Mutating a nanobody against an acyl-CoA thioester hydrolase

The starting design is a nanobody that lays its three CDR loops and part of its framework against an acyl-CoA thioester hydrolase from Pseudomonadota. All structures and binding effects here are computed, not measured.

Target: MPKPQAWQLNPPSYPFSHRTETRFADMDVLGHINNVSMAGLFEHGRGMFNHAIEVQRRAPGQRWLIASVNLDYIAEAHFPEHVDIASGIARIGNSSWDIASAAFQGGECKATCITTIVLTNADGSAPIPDDLREEFERLRVKAA

Starting nanobody: EVQLVESGGGLVQAGGSLRLSCVASGIIFSRSVMAWYRQPPGNERDWVATIFPSGTLYADSVKGRFTVSRDNAKNTLYLQMNSLEPEDTATYYCWDYQSDIWGQGTLVTVSS

Predicted complex (target, then binder):
């Protein structure tokens, strides 16, 4: 898999950020935030991003299914400093989209994450509704 | 239409402080994502800080010295710059994420 692209490491590429505290239990024996804990931080930040989009109001019988999560670890993060999880929409398909996220500590990118989500209903994948597509467009990353 | 107007630049001695303002129109200010950049003489623009509705990110070079804030009633973004050094000399720009519109900039000169 190619290395993360330069825009992924750049804080102004992202339209959203959520600050989260690190915890003593997040550390490995070397004093660094361990890889499982980092994945958990991305999960929490992604959840806050989705909440800001108001995903909880999706139509009955529709589900947002995670199809893939790709994490790249770039540098070690440390307790007790907070971590900022920045997020934005990197790709919009017919029934799927990618959320790009990055973990920043002290202005430095420590890890990146790309999550692919598919909109589904009882018949399989479903097209993204126009109102949701418009919101995704407003929340695009700046990949230049 | 989106318009951004910076002000508050000037000449200041090293160790001093300065507060920059950016008045915004044409955006829903309280929900906006905005940033400060600076361009030192003869150099490229550098990111300084981004403010989100929920928080702020800072470049490592200004962390602890600069603070971004906003006043939603006045549609104004602020950059409080403390402990200024000659290396902080630059034209400072505000920027709106959604529109990709820049202000015209305000010059800060820090003398030794």
């Amino acid at each position: 898999m190619p290395k993360p692209q330069a825009w992924q490491l750049n804080p102004p590429s992202y339209p959203f950020s959520h600050r989260t505290e690190t915890r003593f239990a997040d550390m490995d024996v070397l004093g660094h935030i361990n890889n499982v804990s980092m994945a958990g931080l991305f999960e929490h930040g992604r959840g806050m991003f989705n909440h800001a989009i108001e995903v909880q109001r999706r139509a009955p019988g529709q589900r947002w299914l995670i199809a893939s999560v790709n994490l790249d670890y770039i540098a070690e993060a440390h307790f007790p400093e907070h971590v900022d999880i920045a997020s934005g929409i990197a790709r919009i398909g017919n029934s799927s989209w990618d959320i790009a996220s990055a973990a920043f500590q002290g202005g430095e990118c420590k890890a990146t994450c790309i999550t692919t989500i598919v909109l589904t209903n009882a018949d399989g994948s479903a097209p993204i509704p126009d109102d949701l597509r418009e919101e995704f467009e407003r929340l695009r990353v700046k990949a230049a | 239409e989106v318009q951004l107007v910076e002000s508050g630049g000037g000449l200041v001695q090293a160790g001093g402080s300065l507060r920059l303002s950016c008045v915004a129109s044409g955006i829903i200010f309280s929900r906006s994502v905005m940033a400060w950049y600076r361009q030192p003489p003869g150099n490229e623009r550098d990111w300084v800080a981004t403010i989100f509705p929920s928080g702020t990110l800072y470049a490592d070079s200004v962390k602890g010295r600069f603070t971004v804030s906003r006043d939603n009633a006045k549609n104004t973004l602020y950059l409080q710059m403390n402990s200024l050094e000659p290396e902080d000399t630059a034209t400072y720009y505000c920027w709106d994420y959604q529109s990709d519109i820049w202000g015209q900039g305000t010059l800060v000169t820090v003398s030794s």

Residues are numbered sequentially along each chain, not by an antibody scheme. The nanobody's V33, F52 and Y97, one from each CDR, gather around target P15, while framework residues Y37 and W47 cover target P12. CDR2 runs past target S17 and R19 to D84 and F104, and CDR3 reaches target R138 and K142. This design is the first baseline.

1. What happens when F52→V puts a small, branched side chain in CDR2? Predicted affinity falls steeply. The phenylalanine lies against target P15, F16 and S17, and with valine the nanobody cannot be placed reliably. Valine is probably too short to cover that stretch.

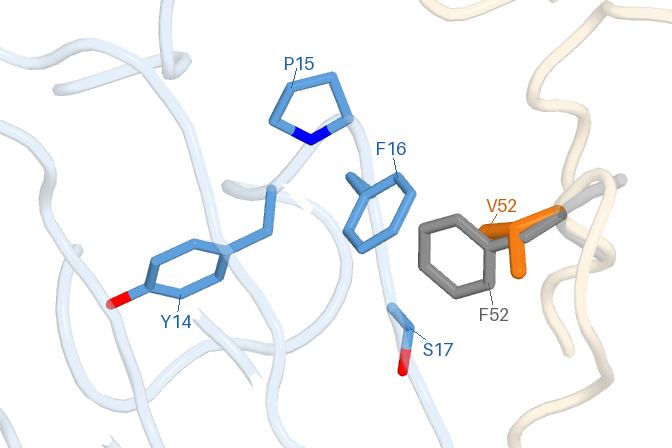
F52→V overlaid on the earlier pose near target P15, F16 and S17, with the old side chain gray, the new one orange and target residues blue. In every panel, a dashed line is a polar contact in that particular model; the text counts only contacts that most of the models share.

2. How does CDR3 respond to Y97→A? The modelled interface deteriorates badly. The tyrosine rests on target S13, Y14, P15 and K142 and hydrogen-bonds to the backbone of S13, R140 and K142. Alanine leaves no convincing binding position, but it removes ring and hydroxyl together, so either could be responsible.

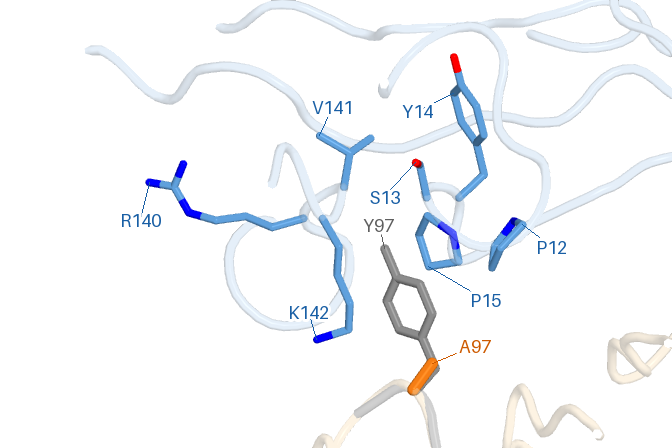
Y97→A overlaid on the earlier pose, between target P12–P15 and R140–K142.

3. What if Y97→F removes only the hydroxyl? Predicted affinity rises, and this mutant becomes the baseline. The side-chain hydrogen bonds disappear, while the ring's packing and the main-chain bond to target K142 remain. A buried hydroxyl must give up its bonds to water, and here the target may not repay that cost.

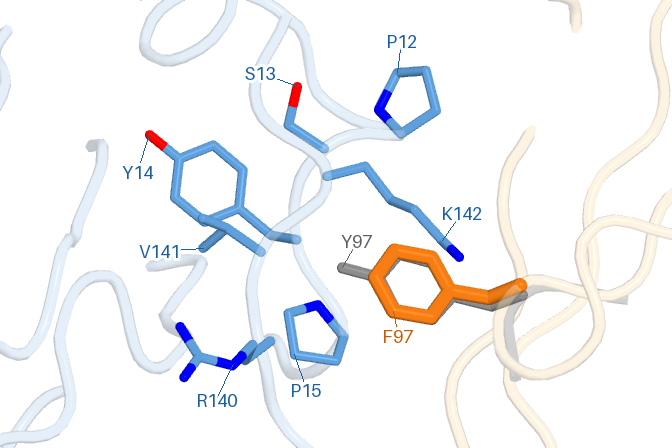
Y97→F among target S13, Y14, P15 and K142.

4. What do two threonines in CDR1, I28→T/V33→T, do? The modelled interface improves, and both are kept. Position 28 has no lasting contact with the target before or after. T33, similar in shape to valine, still touches target P15 and adds a hydrogen bond to its backbone, while nanobody Y58 and D60 gain bonds to the backbone of target G107. T33 looks the likelier contributor, though neither mutation is tested alone.

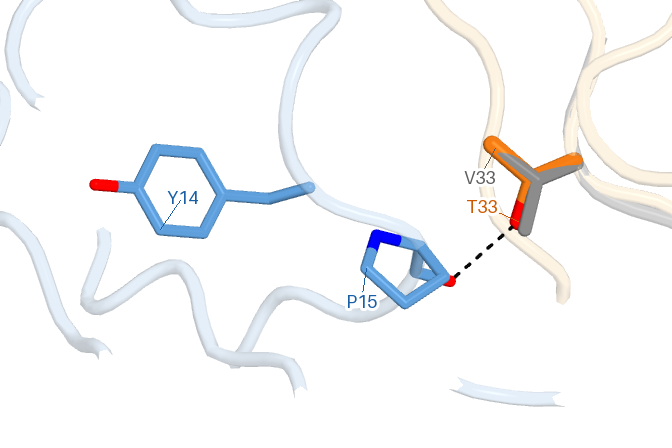
V33→T beside target Y14 and P15.

5. Does D100→G in CDR3 make a difference? Predicted affinity drops sharply. The aspartate only grazes target K142 and glycine makes no stable contact, so direct contacts explain little. The nanobody does sit differently, perhaps because flexible glycine lets the loop change shape.

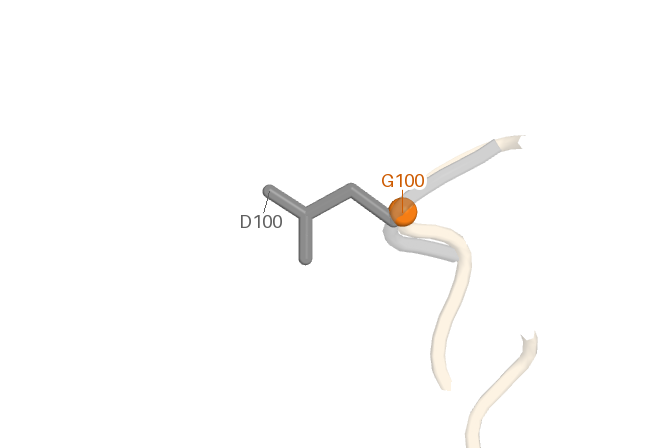
D100→G, with the earlier nanobody overlaid on the new pose.

6. Can methionine stand in for the ring in F52→M? The modelled interface deteriorates greatly. Methionine still reaches target P15, F16 and S17, and nanobody R31 and S54 gain contacts with target R138 and F16, respectively. However, nanobody L57 leaves target F104, and the bonds to target G107 vanish. A flexible chain may seat CDR2 less well than a flat ring.

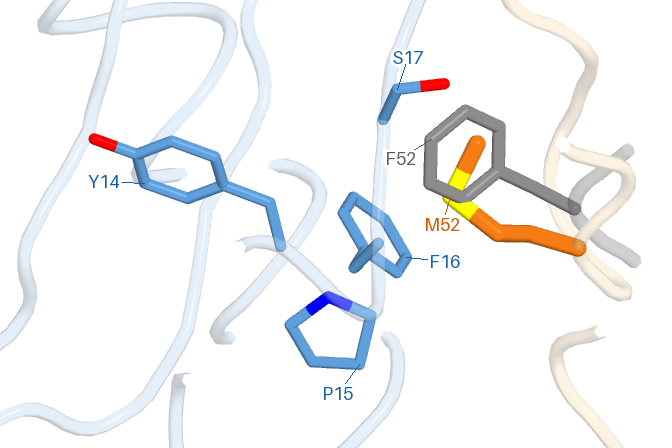
F52→M against target P15, F16 and S17.

7. Where does Y58→Q, further along CDR2, lead? Predicted affinity stays about level, and the baseline keeps tyrosine. The main-chain hydrogen bond to target G107 gives way to a glancing touch on G106 and G107, suggesting that neither this bond nor the ring is essential.

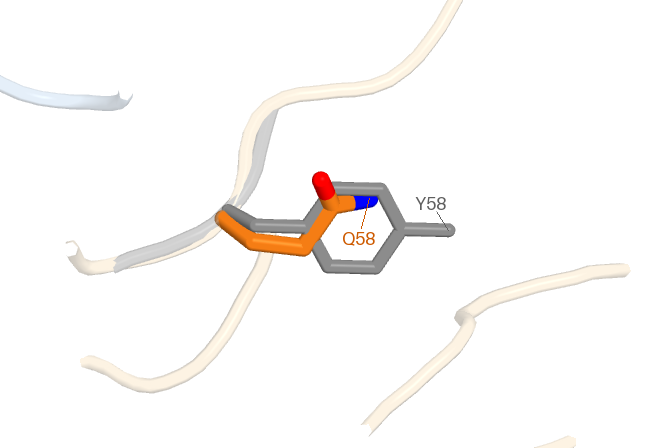
Y58→Q, with no target residue near enough to show.

8. What comes of restoring two starting residues with T33→V/F97→Y? Predicted affinity falls. Tyrosine recovers its bonds to the target backbone, but valine cannot hydrogen-bond to target P15. The bonds to target G107 also go, as does a salt bridge from nanobody R31 to target E135. The result agrees with the earlier gains without separating the two positions.

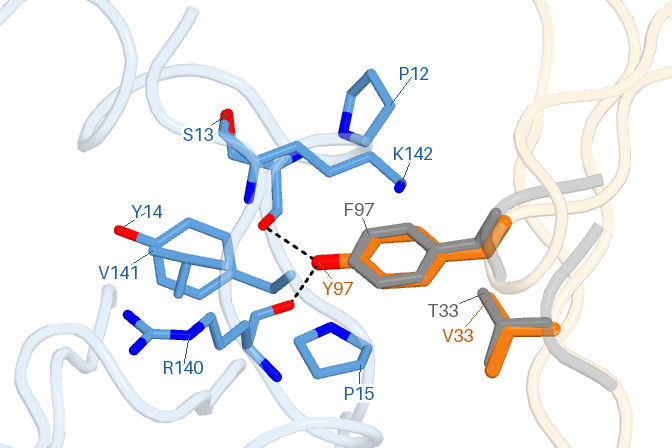
T33→V/F97→Y near target P12–P15 and R140–K142.

9. How does CDR2 take the loss of a small side chain in S54→G? The modelled interface deteriorates. Serine hydrogen-bonds to the backbone of target S17, whereas glycine holds no contact, and the nanobody's R31 salt bridge is lost too. This hydroxyl seems to help pin the loop, although glycine's flexibility could also contribute.

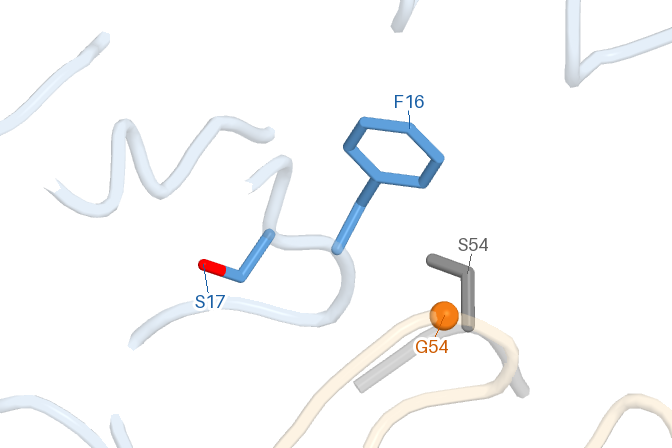
S54→G beside target F16 and S17.

10. Is one aromatic residue as good as another in W95→Y? Predicted affinity plunges. This CDR3 tryptophan lies against target K142, and the tyrosine mutant has no dependable placement. The broader indole plausibly covers lysine's long hydrocarbon stem in a way that a single ring cannot.

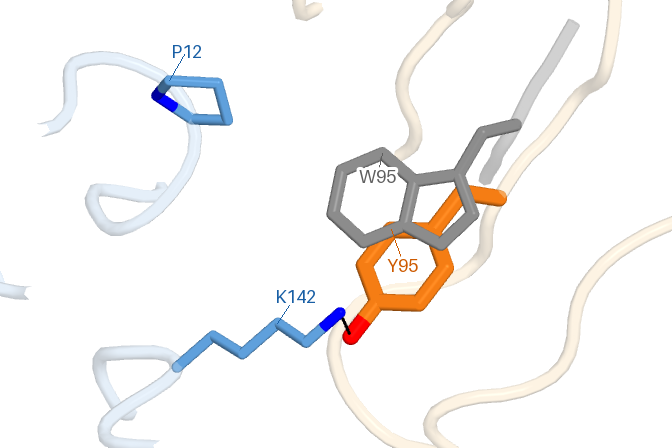
W95→Y with target P12 and K142.

11. What does a positive charge bring in F52→K? The modelled interface deteriorates severely. The ring's fit on target P15, F16 and S17 is gone, and no trustworthy pose replaces it. Lysine lacks a flat face, and burying its charge would probably add a penalty.

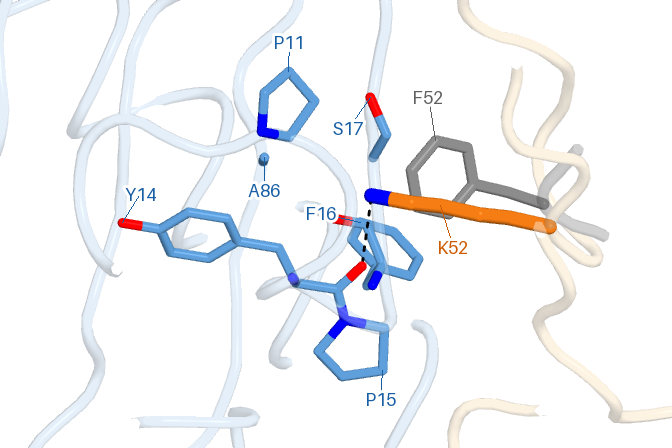
F52→K near target P15, F16, S17 and A86.

12. How does R31→W/F52→M fare, adding an aromatic residue to CDR1 while taking one from CDR2? There is a large fall in predicted affinity. In the baseline, R31 pairs with target E135 but also sits near the like charge of target R138. The mutant cannot be positioned with confidence. Methionine at 52 is already damaging alone, so the tryptophan's effect is unknown.

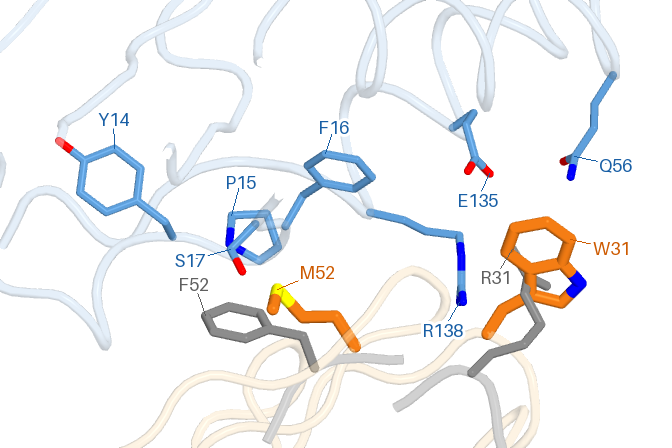
R31→W/F52→M with target Y14–S17, E135 and R138.

13. Does removing the hydroxyl matter in Y58→F? The modelled interface is about as good as before, and the baseline stands. The bond to target G107 survives, as it uses only main-chain atoms. Nanobody Q98 loses its bond to the backbone of target R138 at no evident cost.

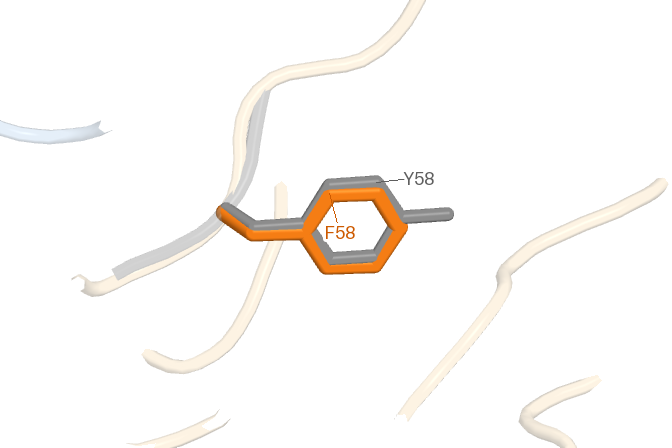
Y58→F, with no target residue close enough to appear.

14. What follows when L57→I moves a branch point in CDR2? Predicted affinity rises, and isoleucine joins the baseline. It keeps leucine's contacts with target D84 and F104 and also reaches target P11, which suggests a snugger fit. Meanwhile, nanobody R31 loses both its salt bridge to target E135 and its unfavorable closeness to target R138.

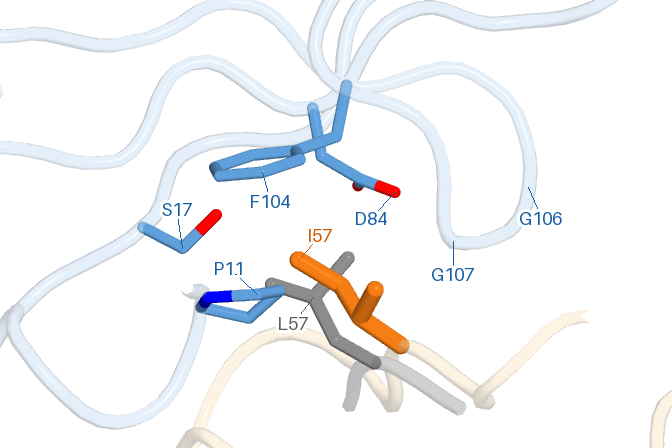
L57→I among target P11, D84 and F104.

15. What about replacing two CDR2 rings with F52→E/Y58→L? The modelled interface deteriorates drastically. With no reliable pose, neither the packing on target P15–S17 nor the bond to target G107 can be traced. Position 58 has tolerated other residues, so suspicion falls on the charged glutamate, though the pair cannot prove it.

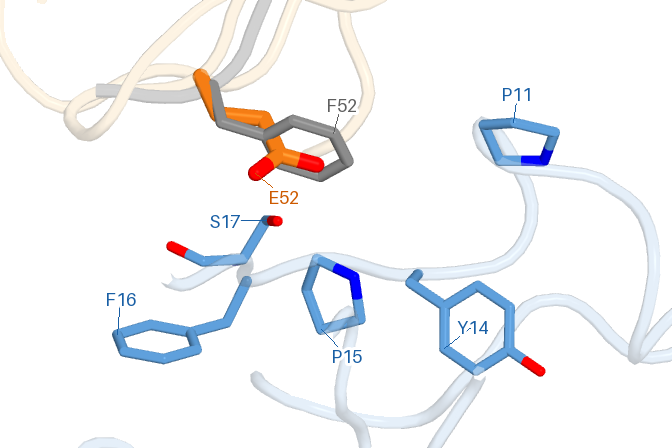
F52→E overlaid on the earlier pose near target P11 and Y14–S17.

16. Does hydrophobic bulk suffice in F52→L? Predicted affinity falls a long way. Where phenylalanine covers target P15, F16 and S17, leucine yields no credible arrangement. Since both are nonpolar, the patch appears to select for the ring's shape.

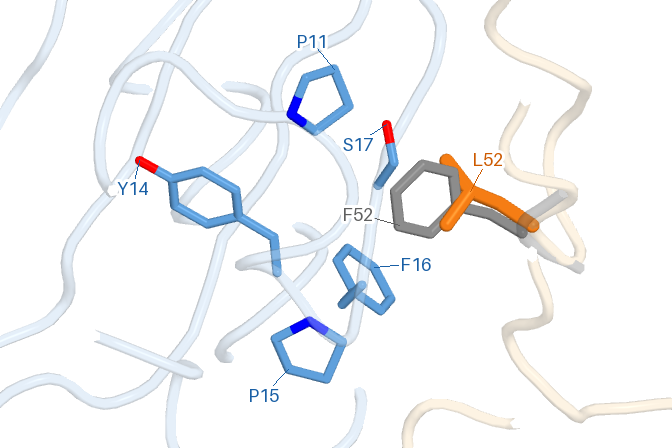
F52→L overlaid on the earlier pose beside target P15, F16 and S17.

17. What results from trimming one ring away and giving another a hydroxyl, F52→A/F97→Y? The modelled interface deteriorates heavily. Alanine only brushes target P15 and F16. Y97 regains its bonds to the target backbone, and nanobody R31 engages target E135 and R138, but these do not compensate. The missing ring is probably the main cost, though tyrosine may add to it.

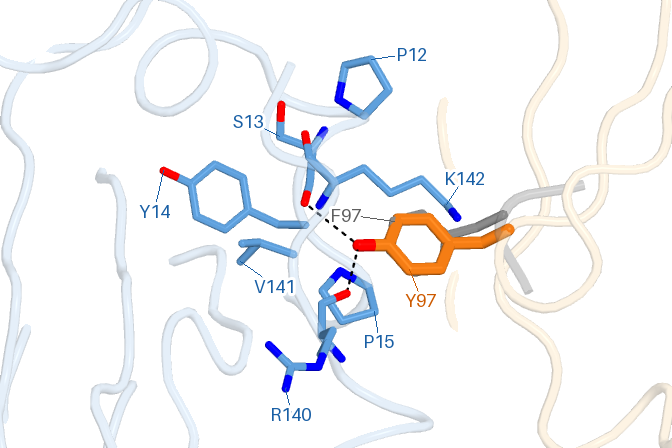
The F97→Y half of the pair, between target P12–P15 and R140–K142.

18. How do two conservative mutations, T56→S/F97→Y, play out? Predicted affinity declines, so neither is kept. Serine preserves the main-chain bond from position 56 to target R19, and tyrosine again bonds to the backbone of target S13, R140 and K142. Nanobody R31 also moves near the like charge of target R138. The result fits the preference for F97, but threonine's lost methyl may matter too.

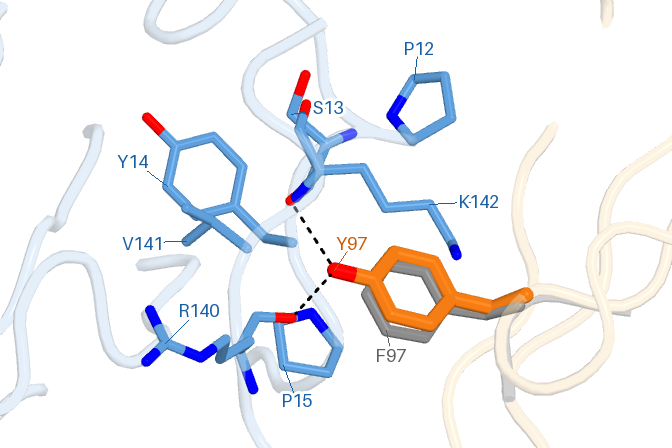
F97→Y beside target S13, P15, R140 and K142.

The best design is mutant 14, which carries I28→T/V33→T/L57→I/Y97→F. Its predicted affinity is far above that of the start, and its interface is modelled with confidence.

Final nanobody: EVQLVESGGGLVQAGGSLRLSCVASGITFSRSTMAWYRQPPGNERDWVATIFPSGTIYADSVKGRFTVSRDNAKNTLYLQMNSLEPEDTATYYCWDFQSDIWGQGTLVTVSS

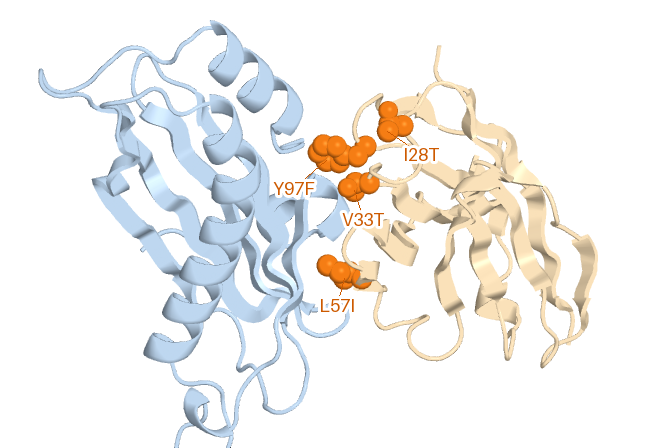
The final complex, with the target pale blue, the nanobody pale orange and the side chains that differ from the start as orange spheres.

On this target, the predictions favor a binder that covers the target's S13–S17 stretch and K142 with aromatic side chains: phenylalanine at 52 and 97, and tryptophan at 95. Around that core, they favor isoleucine at 57 against target P11, D84 and F104, and small hydroxyl residues that reach the target backbone, serine at 54 and probably threonine at 33. Binder position 58 is more forgiving and accepts glutamine or phenylalanine.

The changes to avoid in the binder are aliphatic or charged residues at 52, a smaller ring at 95, alanine at 97, and glycine at 54 or 100. Tyrosine at 97 is also less favored despite its extra hydrogen bonds, so at that spot the predictions prefer a plain, well-packed ring.